# Side-chain swaps in a nanobody against a Planctomycetaceae histidine kinase protein

The target is a signal transduction histidine kinase dimerisation/phosphoacceptor domain-containing protein from Planctomycetaceae.

Target sequence: MNHEQDSTPSCAEDRRKQLRQLQHDIKTHLGIITMGLHALEGARNEPETFDEIIKMINTSGAEPLKEIVSEILKIACSD

Starting nanobody, numbered sequentially rather than by an antibody scheme: EVQLVESGGGVVQPGGSLRLSCVASRIDSGLKFMAWYRQTPGNQRDWLATIIVGDITRYADSVKGRFTVSRDNAKNTVYLQMNSLRPEDTALYYCRDLLTDYWGQGTLVTVSS

This is the structural model for those sequences.
Amino acid sequence: MNHEQDSTPSCAEDRRKQLRQLQHDIKTHLGIITMGLHALEGARNEPETFDEIIKMINTSGAEPLKEIVSEILKIACSD
Amino acid sequence: EVQLVESGGGVVQPGGSLRLSCVASRIDSGLKFMAWYRQTPGNQRDWLATIIVGDITRYADSVKGRFTVSRDNAKNTVYLQMNSLRPEDTALYYCRDLLTDYWGQGTLVTVSS
Repeated sequence: MNHEQDSTPSCAEDRRKQLRQLQHDIKTHLGIITMGLHALEGARNEPETFDEIIKMINTSGAEPLKEIVSEILKIACSD
Repeated sequence: EVQLVESGGGVVQPGGSLRLSCVASRIDSGLKFMAWYRQTPGNQRDWLATIIVGDITRYADSVKGRFTVSRDNAKNTVYLQMNSLRPEDTALYYCRDLLTDYWGQGTLVTVSS
């Protein structure tokens, strides 16, 4: 895990915890997207399943990632 | 409206095993896109495992080889088999439906010597 850029112990710990959580969330949502994309290959001839995979990719993958970009900007801009 | 109910938590010694269950409150054709998470007090929730259509699975590195996610569509249930449990696995365990974004209430697992 990378070192902190903040020298204040309590503030540095809070920022580090936030960044670790965001990193975990990013990996989770990217994993969901890649699993979904793989599953689409198997669902070519199953239109209802295909549509549900697309919805899962968006709801649990892409949309949460967009929210994470917002959260990163809040952390970065506060310095 | 769907409710998810986790069960199977309890107290176990290090090296022990537990199987968690996640049951949907309504009977339907399946829990197609399900994930397991855990959370310790005062800390972030951690993703553990996902199972989707075609039984495609993915695991966090911290549990790979020890935990197995599976599905029984006839019982409308998703399982998390936890083997070789360690004290750091102590947490509240949740299931989540990735299609609808519903969460269960959690089941507590305590691993202590």

All structures and outcomes here are computed predictions, plausible but untested by experiment.

## Histidine in place of Lys32, phenylalanine in place of Leu98

The binder's Lys32, in CDR1, forms a salt bridge with target Glu52. Its Leu98, in CDR3, rests against target Ile32, Met56 and Ser60, with a backbone hydrogen bond to that serine. Swapping in histidine and phenylalanine is expected to hurt badly, so the starting design remains the incumbent. The variant has no reliable placement on the target. A mostly neutral histidine would probably weaken the salt bridge, and the phenyl ring may fit poorly, but their effects cannot be separated here.

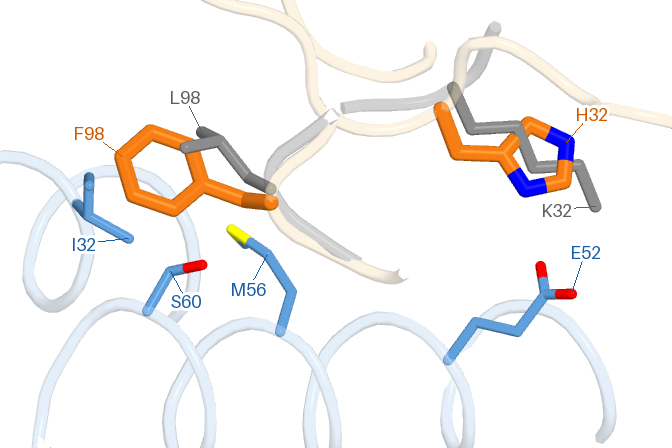
His32 and Phe98 laid onto the earlier pose near target Ile32, Glu52, Met56 and Ser60, with old side chains gray, new ones orange and target residues blue. The close-ups each come from a single predicted structure, whose polar contacts are dashed; a bond that most other predictions lack is treated as absent in the text.

## Leucine in place of Val53, threonine in place of Leu99

Val53 in the binder's CDR2 touches target Ile53, while Leu99 in CDR3 lies against target Lys55. Together, these swaps are expected to hurt. No dependable binding geometry emerges, leaving it unclear whether the longer side chain at 53 or the smaller, more polar one at 99 is responsible.

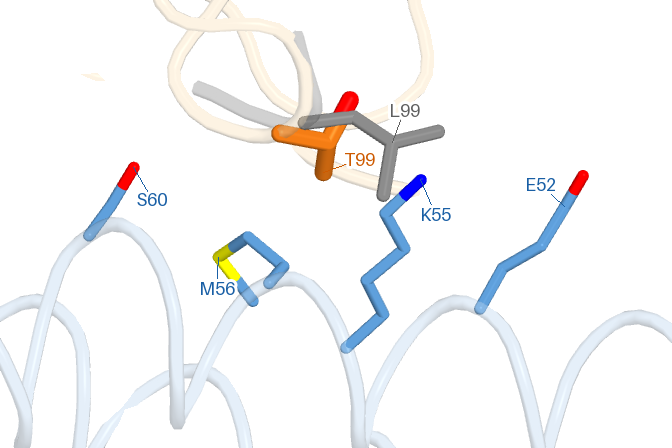
Threonine in place of Leu99, overlaid on the earlier pose beside target Glu52, Lys55, Met56 and Ser60.

## Leucine in place of Ile52, asparagine in place of Leu98

The binder's Ile52, in CDR2, sits against target Met35, and its Leu98 meets target Ile32, Met56 and Ser60. This pair is expected to hurt severely. The modelled complex is too uncertain to read, though a polar amide seems a poor substitute for leucine among hydrophobic neighbours. Altered branching at 52 may add to the cost.

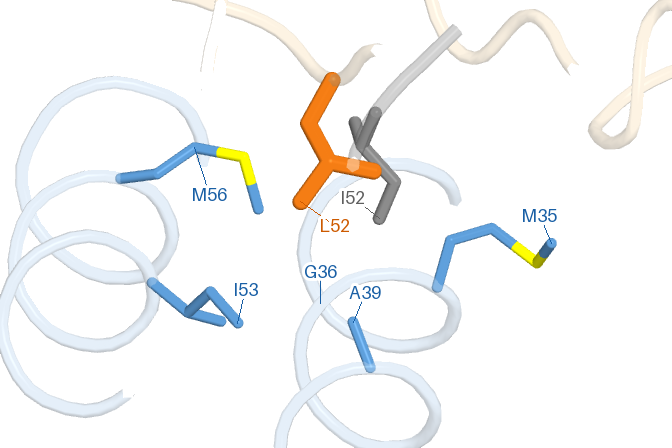
Leucine in place of Ile52, with target Met35, Gly36, Ala39, Ile53 and Met56.

## Tryptophan in place of Arg58

Arg58, in the binder's CDR2, lies along the target helix at Gly31 and Met35. Tryptophan here is expected to hurt, and its contacts cannot be assigned with confidence. A rigid indole may be unable to follow the helix surface as arginine's flexible chain does.

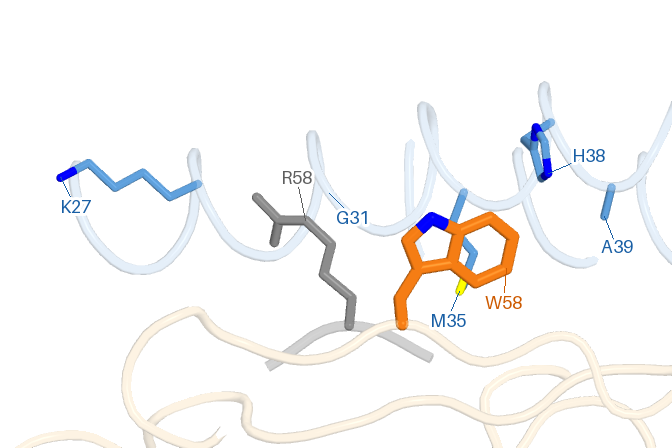
Tryptophan in place of Arg58, near target Lys27, Gly31, Met35 and His38.

## Threonine in place of Arg58

A short, branched residue now replaces the same arginine beside target Gly31 and Met35. The swap is expected to hurt, and the binder's position is again uncertain. Since both a bulky and a small replacement fall short, arginine's combination of reach, flexibility and charge may be what matters.

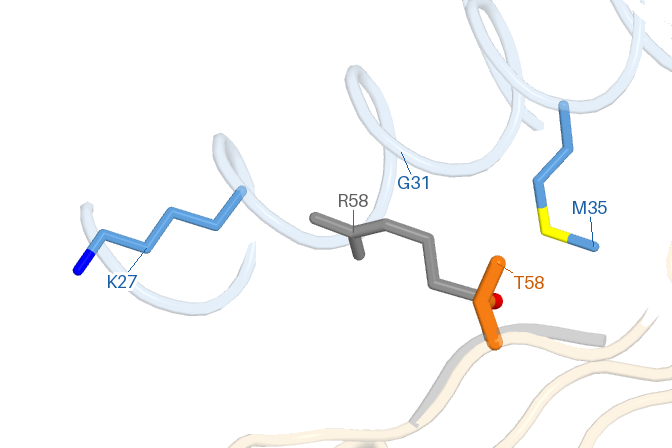
Threonine in place of Arg58, superimposed on the earlier pose with target Lys27, Gly31 and Met35.

## Aspartate in place of Thr57, tyrosine in place of Leu99

The binder's Thr57, in CDR2, only grazes target Met35, whereas its Leu99 leans on target Lys55. The expectation is that these swaps hurt. With no trustworthy arrangement of the two chains, the contacts cannot tell us whether the new charge or the new ring is to blame.

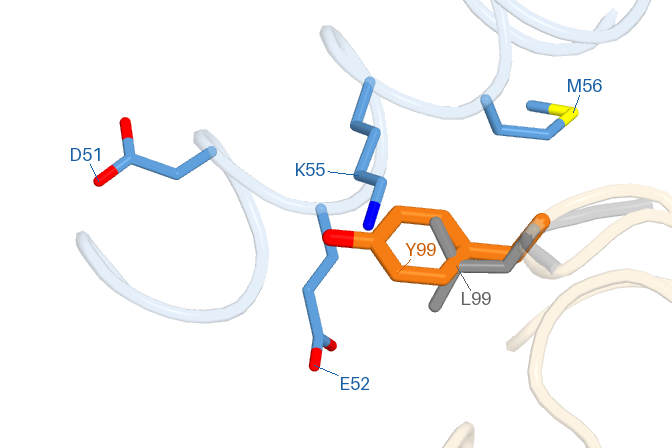
Tyrosine in place of Leu99, laid onto the earlier pose near target Asp51, Glu52, Lys55 and Met56.

## Tyrosine in place of Leu98, arginine in place of Leu99

Between them, these adjacent CDR3 leucines cover target Ile32, Lys55, Met56 and Ser60. Replacing both is expected to hurt a great deal, and no convincing complex results. Tyrosine may be too bulky at 98, while arginine would bring positive charge close to the target's Lys55.

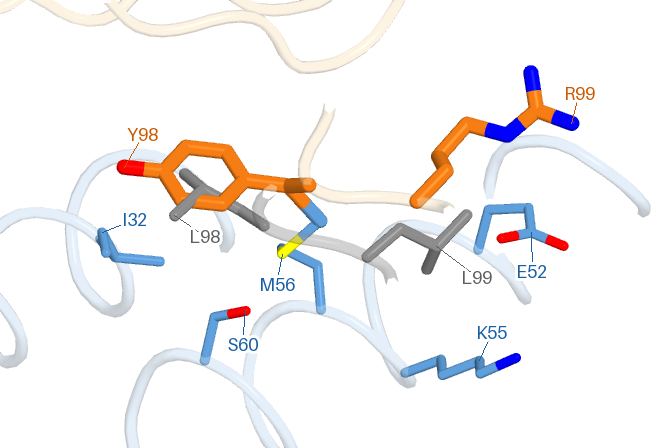
Tyrosine and arginine in place of Leu98 and Leu99, with target Ile32, Glu52, Lys55, Met56 and Ser60.

## Valine in place of Ile52

This swap shortens the binder's Ile52 by one carbon where it meets target Met35, keeping the branch next to the backbone. Small as it is, the change is expected to hurt. The new contacts are uncertain, but isoleucine's extra carbon plausibly fills space that valine leaves empty.

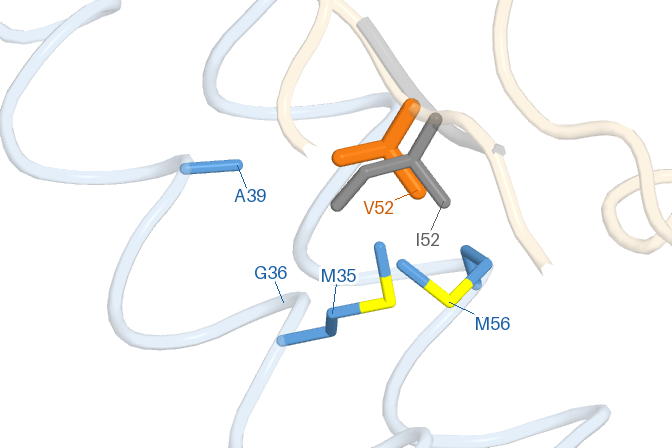
Valine in place of Ile52, facing target Met35, Gly36, Ala39 and Met56.

## Tyrosine in place of Ile52, serine in place of Arg58

Both of the original CDR2 residues touch target Met35, and the arginine also reaches target Gly31. Changing them together is expected to hurt markedly. The variant finds no well-defined position, perhaps because it crowds the methionine on one side while withdrawing support on another.

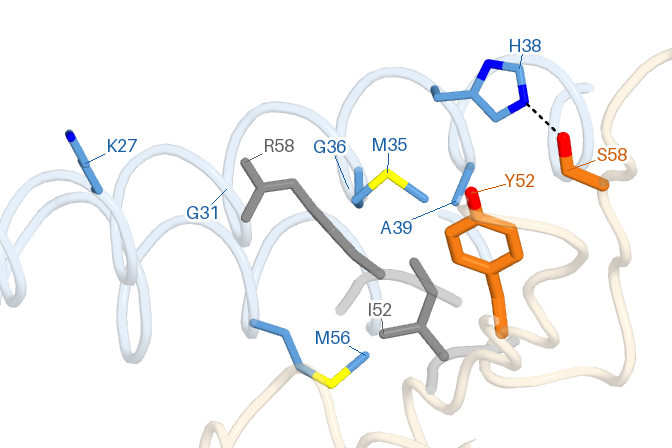
Tyrosine and serine in place of Ile52 and Arg58, around target Gly31, Met35, His38 and Ala39.

## Arginine in place of Ser29

Ser29, in the binder's CDR1, has no persistent contact with the target. Arginine is expected to help, and this variant becomes the incumbent. The new side chain has no steady partner either, so direct contacts do not explain the gain. Longer-range attraction to acidic target residues is one possibility.

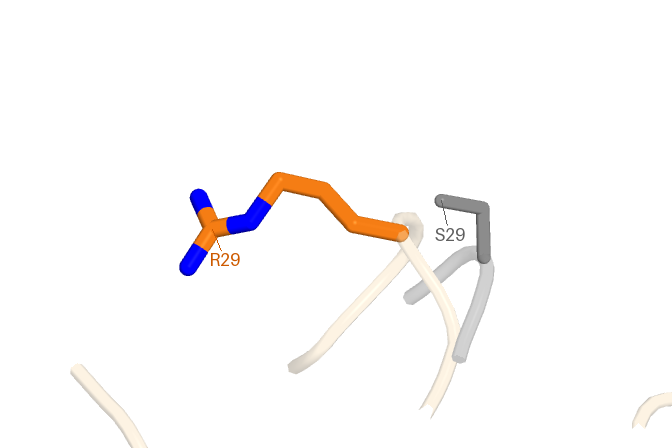
Arginine in place of Ser29, with no target residue near enough to be drawn.

## Phenylalanine in place of Leu98

With Arg29 carried forward, this variant changes only the CDR3 leucine that nestles against target Ile32, Met56 and Ser60. Phenylalanine is expected to hurt greatly, and the binder can no longer be placed reliably. Hydrophobicity alone seems insufficient here, as a broad, flat ring probably cannot occupy the space that suits leucine.

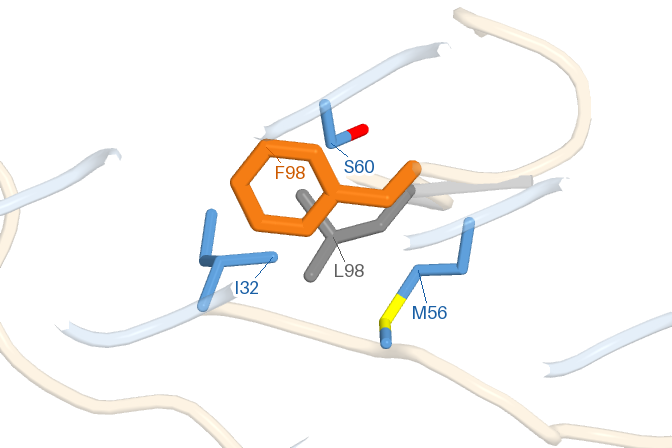
Phenylalanine in place of Leu98, overlaid on the earlier pose with target Ile32, Met56 and Ser60.

## Leucine in place of Val53

In the incumbent, the binder's Val53 contacts target Thr49 and Ile53. On its own, the swap to leucine is expected to hurt substantially. There is no dependable interface to inspect, but the longer side chain may be hard to accommodate as this particular incumbent sits on the target.

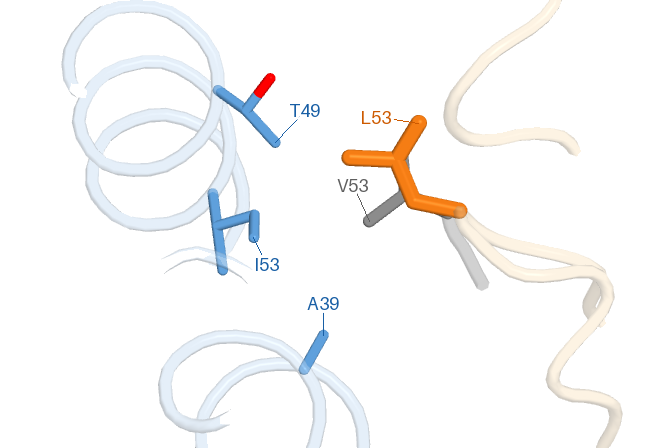
Leucine in place of Val53, beside target Ala39, Thr49 and Ile53.

## Methionine in place of Ile52, isoleucine in place of Leu99

The binder's Ile52 meets target Met35, and its Leu99 now touches target Glu52 as well as Lys55. Although both swaps keep hydrophobic character, they are expected to hurt badly. The binding geometry is unresolved. Side-chain shape presumably matters at one or both sites.

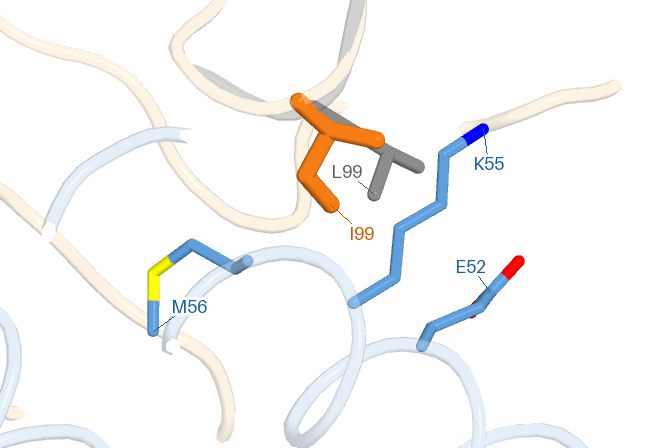
Isoleucine in place of Leu99, superimposed on the earlier pose near target Glu52, Lys55 and Met56.

## Threonine in place of Ile52, aspartate in place of Arg58

The binder's Ile52 and Arg58 flank target Met35, with the arginine extending to target Gly31. This combination is expected to hurt. Both new residues still touch Met35, but aspartate no longer reaches Gly31. Elsewhere, binder Phe33 loses target Glu52 and Ile53, and binder Ile56 loses target Ala39. The shorter, polar pair may let the binder shift, loosening packing well beyond the swaps.

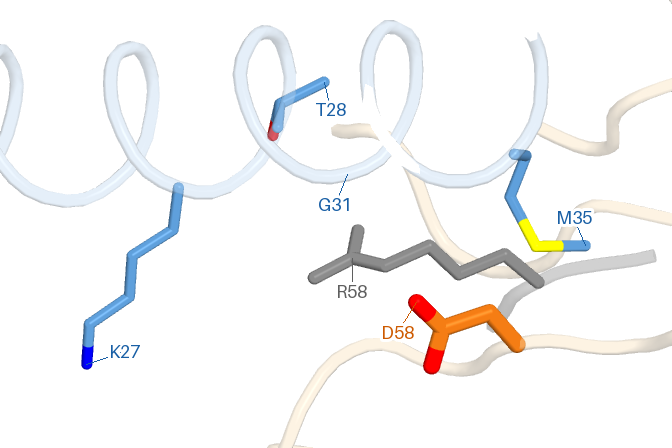
Aspartate in place of Arg58, with target Lys27, Thr28, Gly31 and Met35.

## Tyrosine in place of Leu98

Here tyrosine alone replaces the binder leucine that contacts target Ile32, Met56 and Ser60. It is expected to hurt severely, leaving no credible placement for the binder. Taken with the phenylalanine result, this suggests that the site cannot accommodate a six-membered aromatic ring, with or without a hydroxyl.

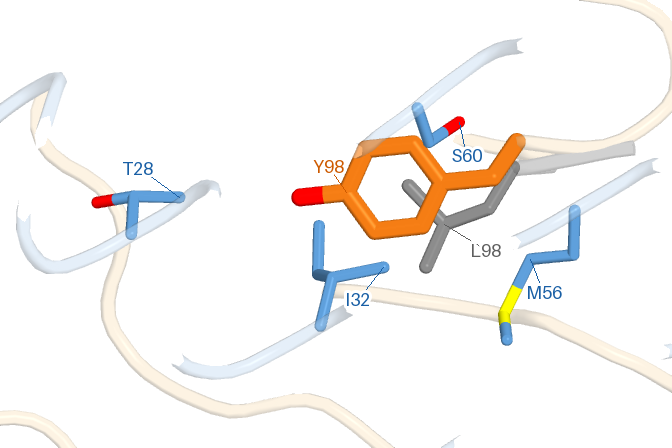
Tyrosine in place of Leu98, among target Thr28, Ile32, Met56 and Ser60.

## Valine in place of Ile52, serine in place of Thr57

The binder's Ile52 presses against target Met35, which its Thr57 merely brushes. Trimming both is expected to hurt. Those local contacts survive, and new ones appear: binder Tyr37 meets target Thr28, and binder Asp46 touches and hydrogen-bonds to target His24. However, binder Ile56, Arg58 and Leu98 lose their packing against target Ala39, Gly31 and Ser60, respectively. The binder seems to tilt toward framework contacts that do not repay what the loops give up.

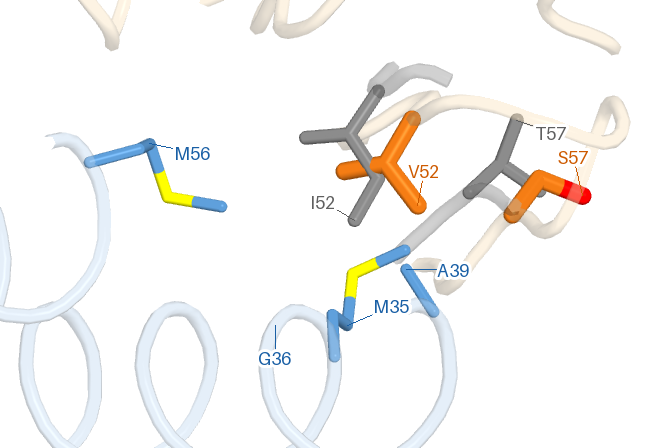
Valine and serine in place of Ile52 and Thr57, near target Met35, Gly36, Ala39 and Met56.

## Valine in place of Arg96, threonine in place of Leu99

In the binder's CDR3, Arg96 has no consistent target partner, while Leu99 lies against target Glu52 and Lys55. These swaps are expected to help, and both join Arg29 in the new incumbent. Thr99 keeps the contact with target Lys55, trades Glu52 for Met56 and gains a backbone hydrogen bond to target Thr59, although binder Ile56 loses target His38. The smaller threonine may let the loop settle closer, or Val96 may reshape it indirectly. Neither can take sole credit, especially as threonine at 99 was earlier part of an unfavorable pair.

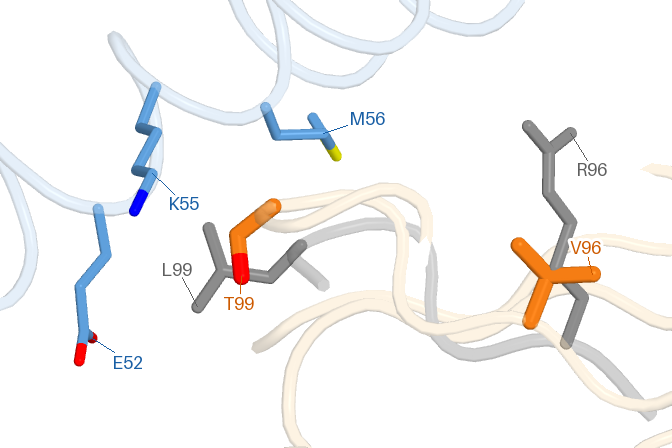
Valine and threonine in place of Arg96 and Leu99, with target Glu52, Lys55 and Met56.

## Leucine in place of Val53, isoleucine in place of Thr57

In this incumbent, the binder's Val53 only skims target Ala39 and Ile53, and its Thr57 makes glancing contact with target Met35. The pair is expected to help, and both swaps are kept. Leu53 settles against target Thr49, while Ile57 still scarcely reaches Met35. Leucine alone was very costly earlier, so context appears decisive. The CDR3 swaps may have left a gap that it now fills, or Ile57 may support a loop shape that accommodates it.

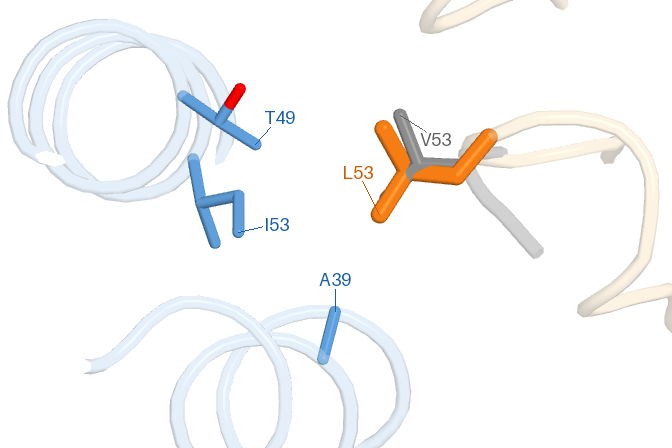
Leucine in place of Val53, alongside target Ala39, Thr49 and Ile53.

## The resulting design and what the target wants

The best design overall carries Arg29, Leu53, Ile57, Val96 and Thr99. Together these swaps are expected to help greatly relative to the start, though the interface is predicted with only moderate confidence.

Final sequence: EVQLVESGGGVVQPGGSLRLSCVASRIDRGLKFMAWYRQTPGNQRDWLATIILGDIIRYADSVKGRFTVSRDNAKNTVYLQMNSLRPEDTALYYCVDLTTDYWGQGTLVTVSS

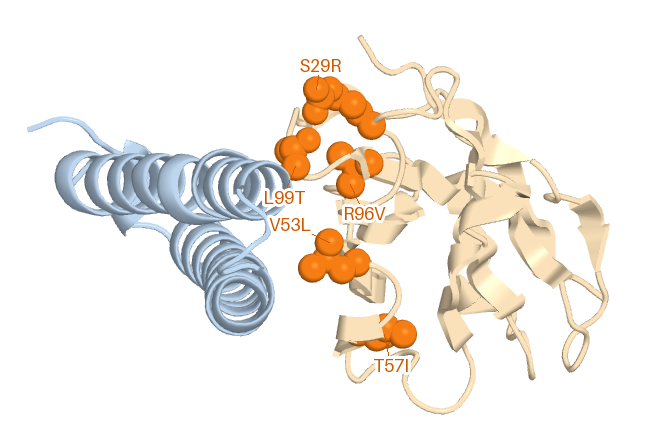
The whole final complex, with the target pale blue, the binder pale orange and side chains that differ from the start as orange spheres.

The predictions favor a binder that fits closely around the target's helical methionines. Binder Thr50, Ile52, Ile56 and Arg58 surround target Met35, with isoleucine preferred at 52 and a long, flexible arginine at 58. Binder Phe33, Ile52, Leu98 and Thr99 cover target Met56, and CDR3 makes backbone hydrogen bonds to target Thr59 and Ser60. Framework Trp47 rests on target Thr28, though it was never varied, nor were Phe33, Thr50 and Ile56.

Positive charge in CDR1 also appears favorable. Binder Lys32 pairs with target Glu52, and Arg29, without a partner when introduced, forms salt bridges with target Glu48 and Glu52 in the final model.

The strongest predicted preference is for leucine at binder position 98, where phenylalanine and tyrosine should be avoided. The predictions also discourage shortening Ile52 or replacing Arg58 with something short or rigid. Threonine at 99 and leucine at 53 are favored only in company, the former with Val96 and the latter with Ile57 and the altered CDR3, so they are best carried over together.